Client: The target is a DUF6483 family protein from Thermocaproicibacter melissae, possibly a single domain of it.

Target sequence: MFYENDWVMRQINMLVQFAARVIFHKDTVEYDIEDESNLTDTDDLYLKIQKLLQEGKICEAEDLLFENRSDTEAYLTLALDFYQKLSKMSDEELEQHNFSRQEIYDGLKEVLFRFKGMPELPVEL

Starting binder sequence: SPRAEAEARVLRVLSVQMSILREVVEGRMSEAEAARATLDYHVEYLRRYGGEDPFEREVLENLGGRSPADLAAQVERLEERERRR

In silico complex, binder last:
């Protein structure tokens, strides 16, 4: 059985933007280095994650993201930016790098649950 | 406070959307079924709580950048696509 999940990835992207609106009162989660001559710890993490993603090492990038978890707004922005970027990849690209739509969902859930104390999931439908 | 209550309700909507997404990702709902569940939830939510807090209403009406009418059209397109498979 084969699924075409354009809708799923669009929902992930919209959920990331929705979280940004509710949590940060912002329209975007795009991570941005403010001062390239004075990098923060989160800026260093961002650069390492971007390099891993460029090399197709999605699982390793996610591992590094969670190993360096922080309660800061900068970290949450980086984490949301990460899942937004993954949501724009095709199923084929994700599968080639041993990643999946379920892993994007699981990671996004973990990030949001830890940050705002979201209601228990699953919520009755 | 009324604002804090509105924020809590909006976070609940996020949680519901995450649950619907899980059902699709795990293969228990089709995309059309999930889109309809999303529409139904937002319509009922806006009916019950809409109009009391401008922040809440703006966020909910624009979740995914679409009005309830746009969501309904999306549901119809997805249901039609599934009938043709």
């Amino acid at each position: 059985m084969f699924y075409e999940n354009d809708w799923v990835m669009r929902q992930i992207n919209m959920l990331v933007q929705f979280a940004a609106r509710v949590i940060f009162h912002k329209d975007t989660v795009e991570y941005d280095i403010e001062d390239e001559s004075n990098l923060t710890d989160t800026d260093d993490l961002y650069l390492k994650i971007q390099k891993l993603l460029q090399e197709g090492k999605i699982c390793e990038a996610e591992d590094l993201l969670f190993e360096n978890r922080s309660d800061t707004e900068a970290y949450l922005t980086l984490a949301l930016d990460f899942y937004q970027k993954l949501s724009k990849m095709s199923d084929e690209e994700l599968e080639q790098h041993n990643f999946s739509r379920q892993e994007i969902y699981d990671g996004l859930k973990e990030v949001l649950f830890r940050f705002k104390g979201m209601p228990e999931l699953p919520v009755e439908l | 406070s009324p604002r804090a209550e509105a924020e809590a309700r909006v976070l609940r909507v996020l949680s519901v959307q995450m649950s619907i997404l899980r059902e699709v990702v795990e293969g228990r709902m089709s995309e059309a079924e999930a889109a309809r569940a999303t529409l139904d939830y937002h319509v009922e939510y806006l009916r019950r709580y809409g109009g009391e807090d401008p922040f809440e209403r703006e966020v909910l009406e624009n979740l995914g950048g679409r009005s309830p009418a746009d969501l309904a059209a999306q549901v119809e397109r997805l249901e039609e696509r599934e009938r043709r498979r």

Consultant: Every structure and binding outcome here comes from computational prediction, with nothing measured.

Client: Is changing the binder's Arg22 to His a predicted improvement or a regression?

Consultant: A regression. On the first helix, Arg22 rests against the target's Tyr105, near the like-charged Lys109. His keeps the tyrosine contact and removes that repulsion, so the contacts don't explain the decline. Arg stays.

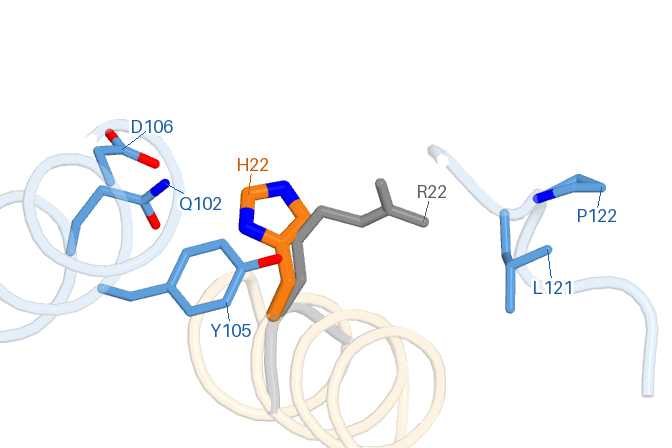
Arg22 to His near the target's Tyr105 and Pro122, with the old side chain gray, the new one orange and target residues blue. Each close-up shows one of several predicted models, with close polar atoms joined by dashes; the text goes by what most predictions agree on, which may be fewer bonds.

Client: Suppose the binder takes Glu7 to Ala, Arg12 to Tyr and Glu23 to Arg. Would that be an upgrade?

Consultant: No, a large predicted downgrade, with no reliable placement on the target. The original first-helix residues only graze it: Glu7 at the target's His25, Arg12 at Pro119 and Val123, Glu23 at Leu125. Such light contacts leave the cause unclear.

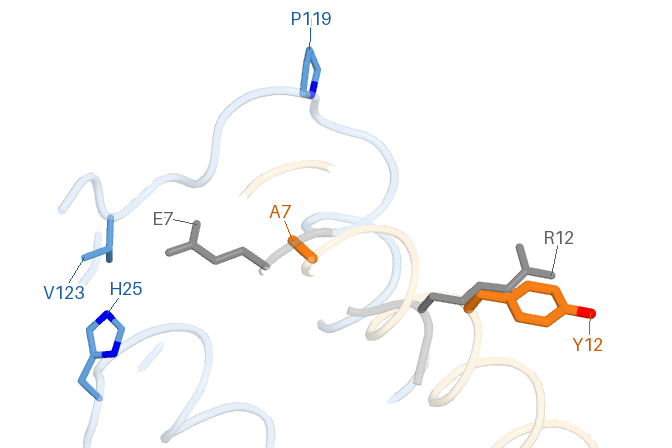
Arg12 to Tyr and Glu7 to Ala, with the target's His25, Pro119 and Val123.

Client: Do Leu14 to Phe, Glu31 to Gln and Ala34 to Glu do anything to binding?

Consultant: Yes, they weaken predicted binding sharply, leaving no credible complex. The binder's Leu14 nestles among the target's Leu15, Phe18, Ala19 and Met118, while Glu31 and Ala34, on the second helix, lie against the target's Trp7. Extra bulk might crowd either patch.

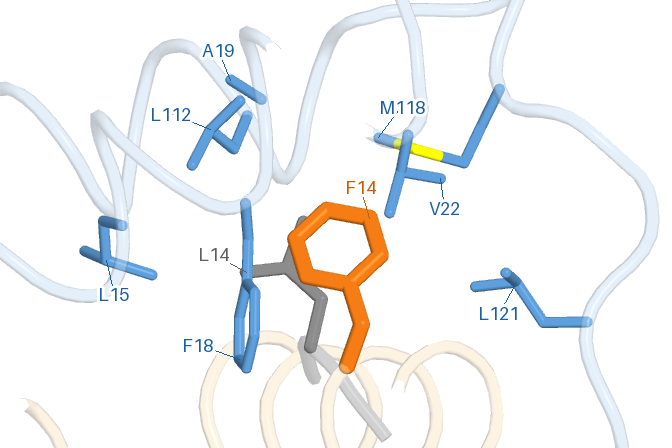
Leu14 to Phe amid the target's Leu15, Phe18, Ala19 and Met118.

Client: Does Met18 to Phe improve on the best design so far, or set it back?

Consultant: It sets predicted binding back. The binder's Met18 fits among the target's Leu15, Tyr105, Leu108 and Lys109, with a backbone hydrogen bond to Tyr105. Phe keeps those neighbors and adds Leu112 and Phe113, but the bond disappears. A flexible chain may suit this pocket better than a rigid ring.

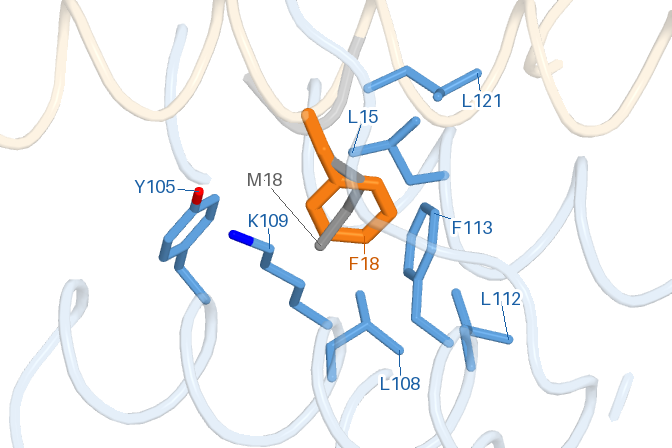
Met18 to Phe among the target's Leu15, Tyr105, Leu112 and Phe113.

Client: Would Leu11 to Arg, Gly64 to Pro and Arg66 to Leu be an upgrade?

Consultant: Yes, a large predicted upgrade, and all three carry forward. Like Leu, the binder's Arg11 touches the target's Val22, but it also reaches Met118 and hydrogen-bonds to the Gly117 backbone. In the binder's loop, Leu66 covers the target's Met14 and Phe18, where Arg made no lasting contact. Pro64, like Gly, just skims that methionine. The new bond and hydrophobic cover plausibly help, though their shares can't be separated.

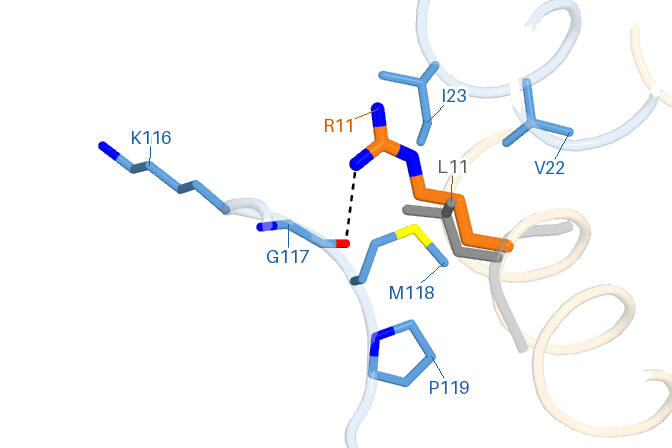
Leu11 to Arg beside the target's Val22, Gly117 and Met118.

Client: Is binding affected by Glu7 to Leu, Ser19 to Asn and Glu58 to Ile?

Consultant: Yes, it is predicted to be much weaker. Leu7 gains the target's Ile23 and Met118, but Asn19 loses serine's faint contacts, and Ile58, on the third helix, gives up a salt bridge to the target's Arg21. The binder shifts, and its Leu14 leaves the target's Ala19 and Met118. The new hydrophobic contacts apparently cannot compensate.

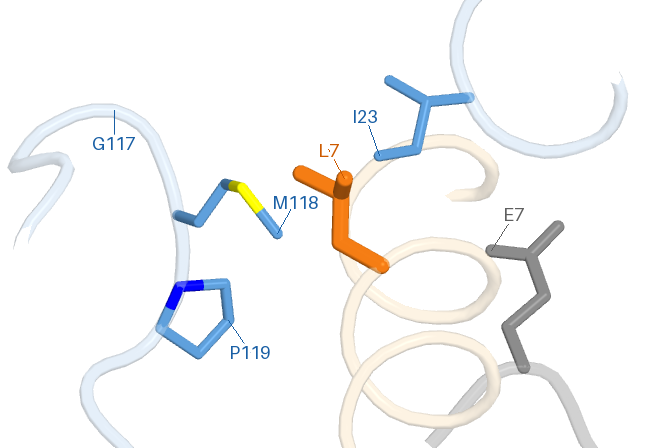
Glu7 to Leu near the target's Ile23 and Met118, with the old binder overlaid on the new pose.

Client: Are Arg22 to Met, Val24 to Ala and Leu78 to Gly an improvement or a regression?

Consultant: A large predicted regression. Met22 still meets the target's Tyr105 and Ala24 still meets its Trp7, but Gly78, on the fourth helix, loses leucine's hold on that tryptophan. Smaller side chains probably leave the ring less covered, and glycine may loosen the helix.

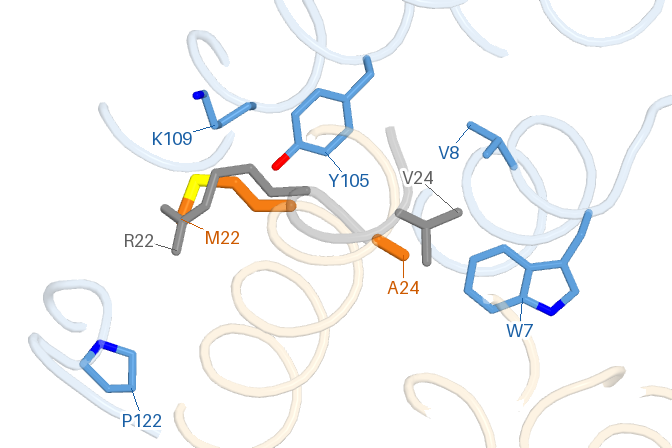
Arg22 to Met and Val24 to Ala, with the target's Tyr105, Trp7 and Val8.

Client: Suppose we swap Leu14 to Phe, Ala35 to Pro and Val59 to Leu. An upgrade?

Consultant: No, a steep predicted downgrade. Phe14 adds the target's Leu112, Leu59 adds its Arg21, and Pro35, like Ala, only brushes its Trp7. However, the binder's Met18 loses its bond to the target's Tyr105. Proline may distort the second helix, or Phe may overfill its pocket; neither is tested alone.

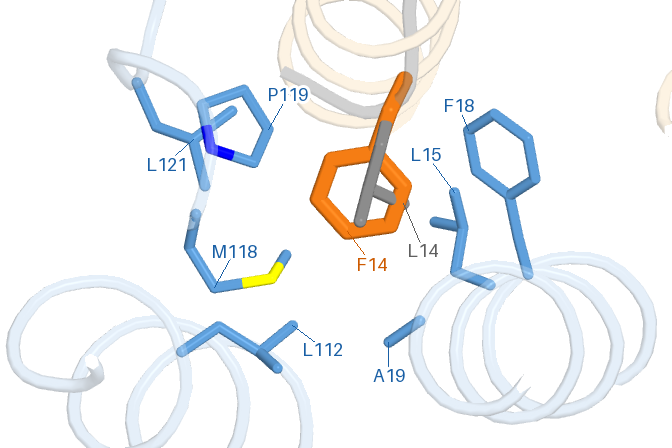
Leu14 to Phe among the target's Leu15, Phe18, Leu112 and Met118.

Client: Do Arg22 to Lys, Glu26 to Asp and Leu60 to Val make any difference?

Consultant: Yes, they weaken predicted binding. Lys22 keeps the target's Tyr105, Asp26 stays at the fringe of its Gln102, and Val60 loses a glancing contact with its Phe18. All three side chains get shorter, but the contacts change too little to explain the result.

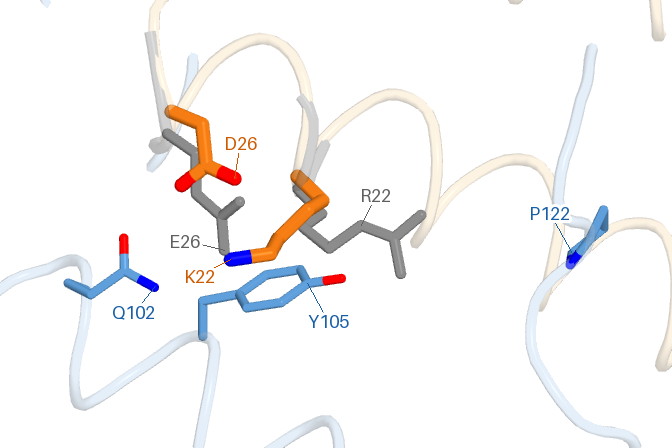
Arg22 to Lys and Glu26 to Asp near the target's Tyr105 and Gln102.

Client: Would Arg11 to Leu, Ser15 to Leu and Leu66 to Glu be a step forward or back?

Consultant: A long step back in the predictions, with no trustworthy pose. Leu11 cannot make arginine's side-chain bond to the target's Gly117, and Glu66 brings charge to a position facing its Met14 and Phe18. Leu15 also adds bulk where the binder's serine just skims the target's Phe113. Any could contribute.

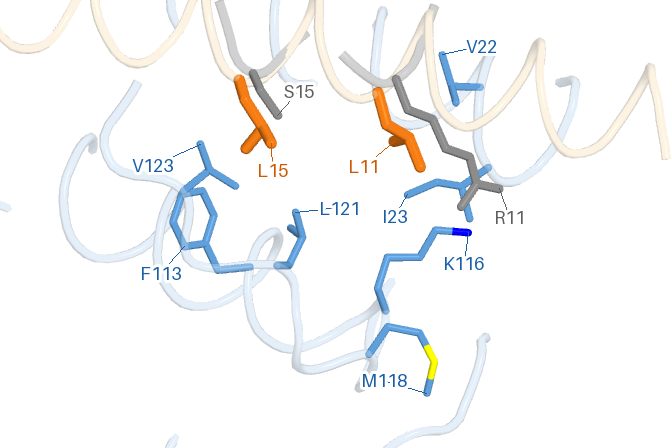
Arg11 to Leu and Ser15 to Leu, with the target's Val22, Phe113 and Met118.

Client: Would swapping Val16 to Leu, Ala35 to His and Arg81 to Lys be an upgrade?

Consultant: No, a large predicted downgrade. Leu16 settles against the target's Leu125 and His35 hydrogen-bonds to its Trp7. But Lys81 loses arginine's bond to the target's Glu4 backbone, and the binder's Leu78 leaves that tryptophan. The fourth helix's lost grip may outweigh the gains.

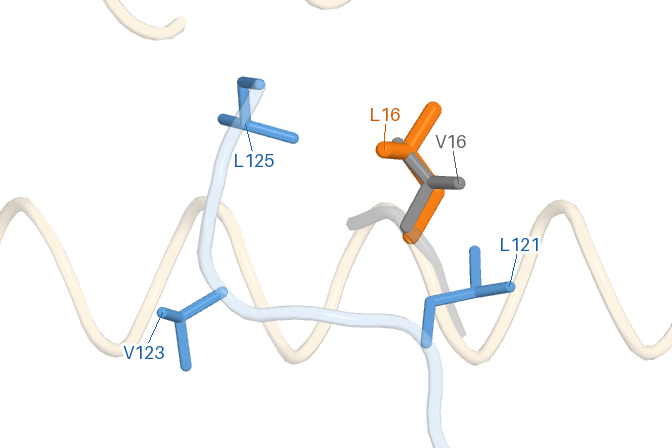
Val16 to Leu beside the target's Leu121, Val123 and Leu125.

Client: Do Arg22 to Ala, Ala34 to Glu and Ala35 to Glu change binding?

Consultant: Yes, predicted binding falls sharply. The binder shifts, with Ala22 meeting the target's Phe113 instead of Tyr105. Both glutamates lie against the target's Trp7, and neighboring negative charges may be a poor cover for that aromatic ring.

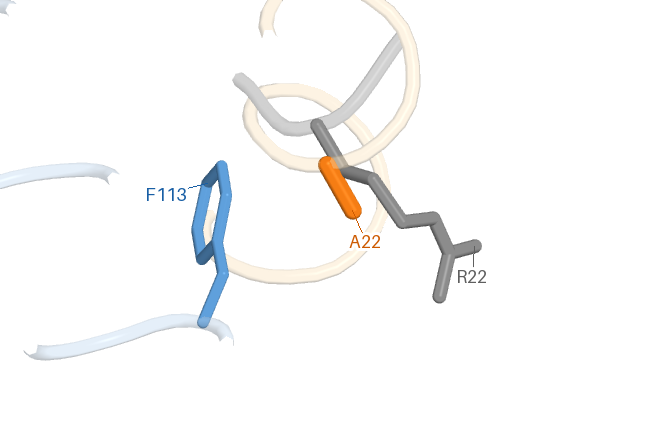
Arg22 to Ala near the target's Phe113, with the old binder overlaid on the new pose.

Client: Improvement or regression for Glu7 to Met, Val10 to Ile and Glu31 to Ala?

Consultant: A large predicted regression. Met7 reaches the target's Val22, Ile10 keeps its Phe18 and Val22, and Ala31 retains its Trp7 while adding a backbone bond to Glu4. Yet the binder's Arg11, Leu14 and Gln17 lose the target's Val22, Ala19 and Phe18, respectively. Added bulk may unseat the first helix.

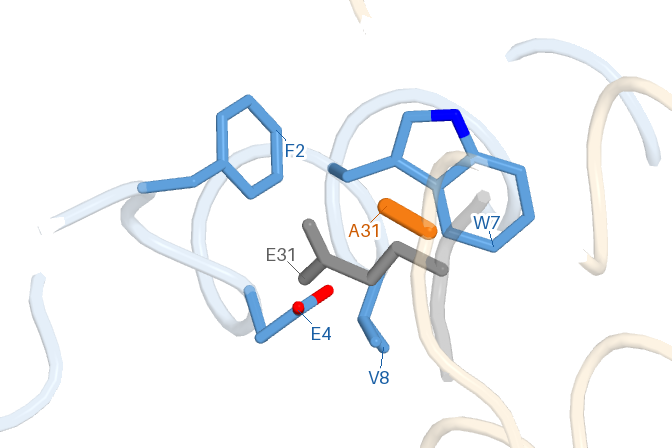
Glu31 to Ala beside the target's Glu4, Trp7 and Val8.

Client: Suppose the only replacement is Gln17 to Tyr. Is that an upgrade?

Consultant: Yes, a predicted upgrade, and it carries forward. The binder's Gln17 touches the target's Leu15 and Phe18; Tyr keeps only Phe18, while the binder's Ala35 closes onto the target's Trp7. An aromatic ring probably complements the phenylalanine better than a polar amide does.

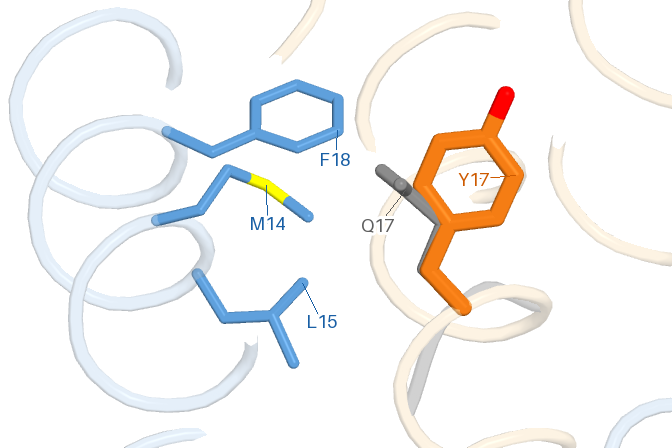
Gln17 to Tyr with the target's Met14, Leu15 and Phe18.

Client: Do Arg11 to Glu, Glu23 to Asp and Ala35 to Gly have any effect?

Consultant: Yes, they greatly weaken predicted binding. Glu11 keeps the target's Met118 but loses Val22 and the Gly117 bond, plausibly because a carboxylate cannot donate to a backbone carbonyl. Asp23 falls away from the target's Leu125 and Gly35 hardly reaches its Trp7, so the blame may be shared.

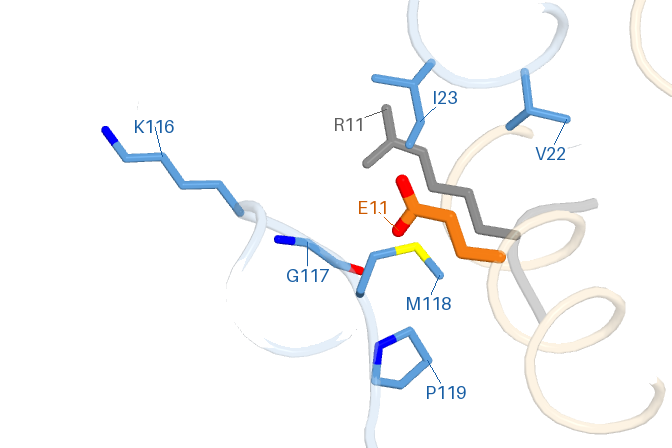
Arg11 to Glu near the target's Val22, Gly117 and Met118.

Client: Are Val16 to Leu, Met18 to Gln and Ala35 to Met a gain or a loss?

Consultant: A large predicted loss, with no dependable complex. Gln18 brings a polar amide to methionine's largely hydrophobic pocket, a reasonable suspect. But Leu16 and Met35 also enlarge residues already touching the target's Val123 and Trp7.

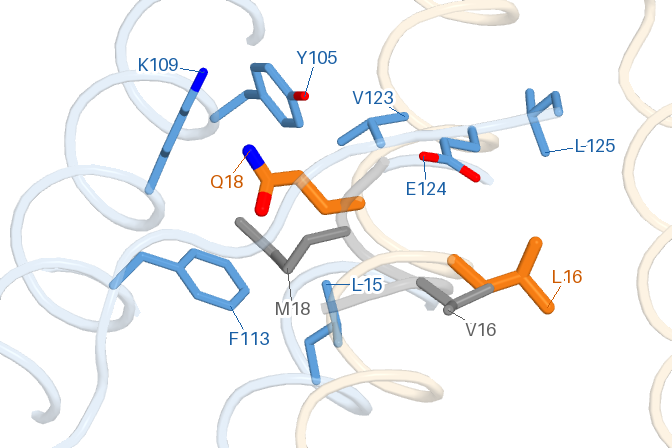
Met18 to Gln and Val16 to Leu, with the target's Leu15, Tyr105 and Val123.

Client: Would Ser15 to Ala, Ser19 to Ala and Leu63 to Val be an upgrade?

Consultant: Yes, a predicted upgrade, and all three are kept. Ala15 retains the target's Phe113, while Ala19 trades a bond to its Val123 backbone for contact with Pro122. The binder's Arg22 now bonds to that proline's backbone. In the loop, Val63 adds the target's Gln17 to Phe18 and Arg21, although the binder's Glu58 loses its salt bridge. Small, helix-favoring alanines may let the target's tail lie closer, but no replacement is isolated.

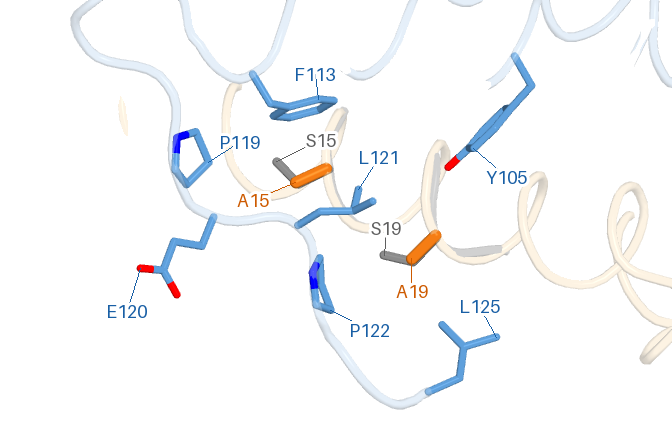
Ser15 to Ala and Ser19 to Ala beside the target's Phe113, Leu121 and Pro122.

Client: Do Ala15 to Asp, Ala19 to Val and Leu66 to Gln do anything to binding?

Consultant: Yes, they weaken it greatly in the predictions. Asp15 moves from the target's Phe113 to Leu121, Val19 loses its Pro122, and Gln66 keeps its Met14 but loses Phe18. The binder's Arg11 also loses its bond to the target's Gly117. Polar groups and extra bulk probably fit these close, nonpolar contacts poorly.

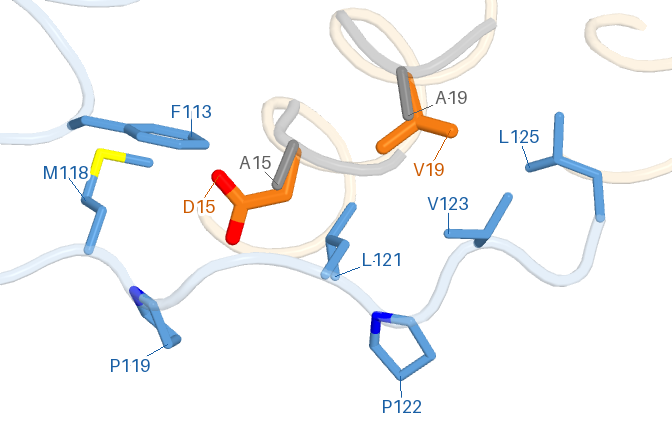
Ala15 to Asp and Ala19 to Val, with the target's Phe113, Leu121 and Pro122.

Client: Which design is best overall?

Consultant: The one from the seventeenth round, combining Leu11 to Arg, Ser15 to Ala, Gln17 to Tyr, Ser19 to Ala, Leu63 to Val, Gly64 to Pro and Arg66 to Leu. It is predicted to bind far better than the start, with a confidently modelled interface.

Final sequence: SPRAEAEARVRRVLAVYMAILREVVEGRMSEAEAARATLDYHVEYLRRYGGEDPFEREVLENVPGLSPADLAAQVERLEERERRR

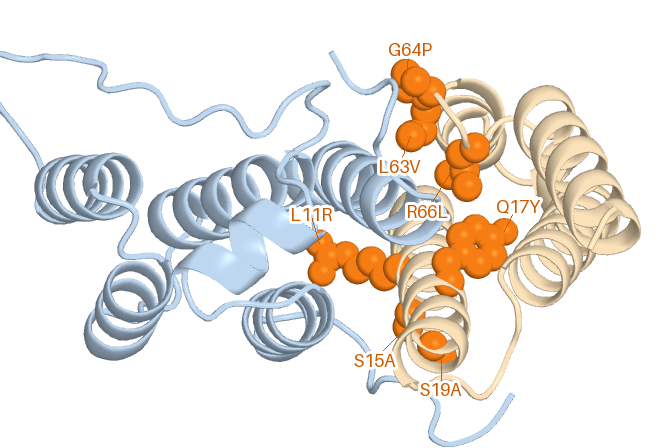
The whole final complex, with the target pale blue, the binder pale orange and side chains that differ from the start as orange spheres.

Client: What does this target want from a binder?

Consultant: The predictions favor a first helix anchored by Leu14 and flexible Met18, filling hydrophobic pockets around the target's Leu15. Along that helix, they favor Arg11 and Arg22 bonding to the backbone of the target's tail, small alanines at 15 and 19, and aromatic Tyr17 against the target's Phe18. The binder's Val59, Val63 and Leu66 complete the nonpolar cover of that phenylalanine, while its Val24, Ala34, Ala35 and Leu78 surround the target's Trp7.

They disfavor Phe at binder position 18 and His at 22, both tested alone. With less certainty, since these replacements come in groups, they argue against losing either arginine, enlarging positions 14, 15 or 19, putting polar groups at 18 or 66, and stripping or charging the cover over the target's Trp7.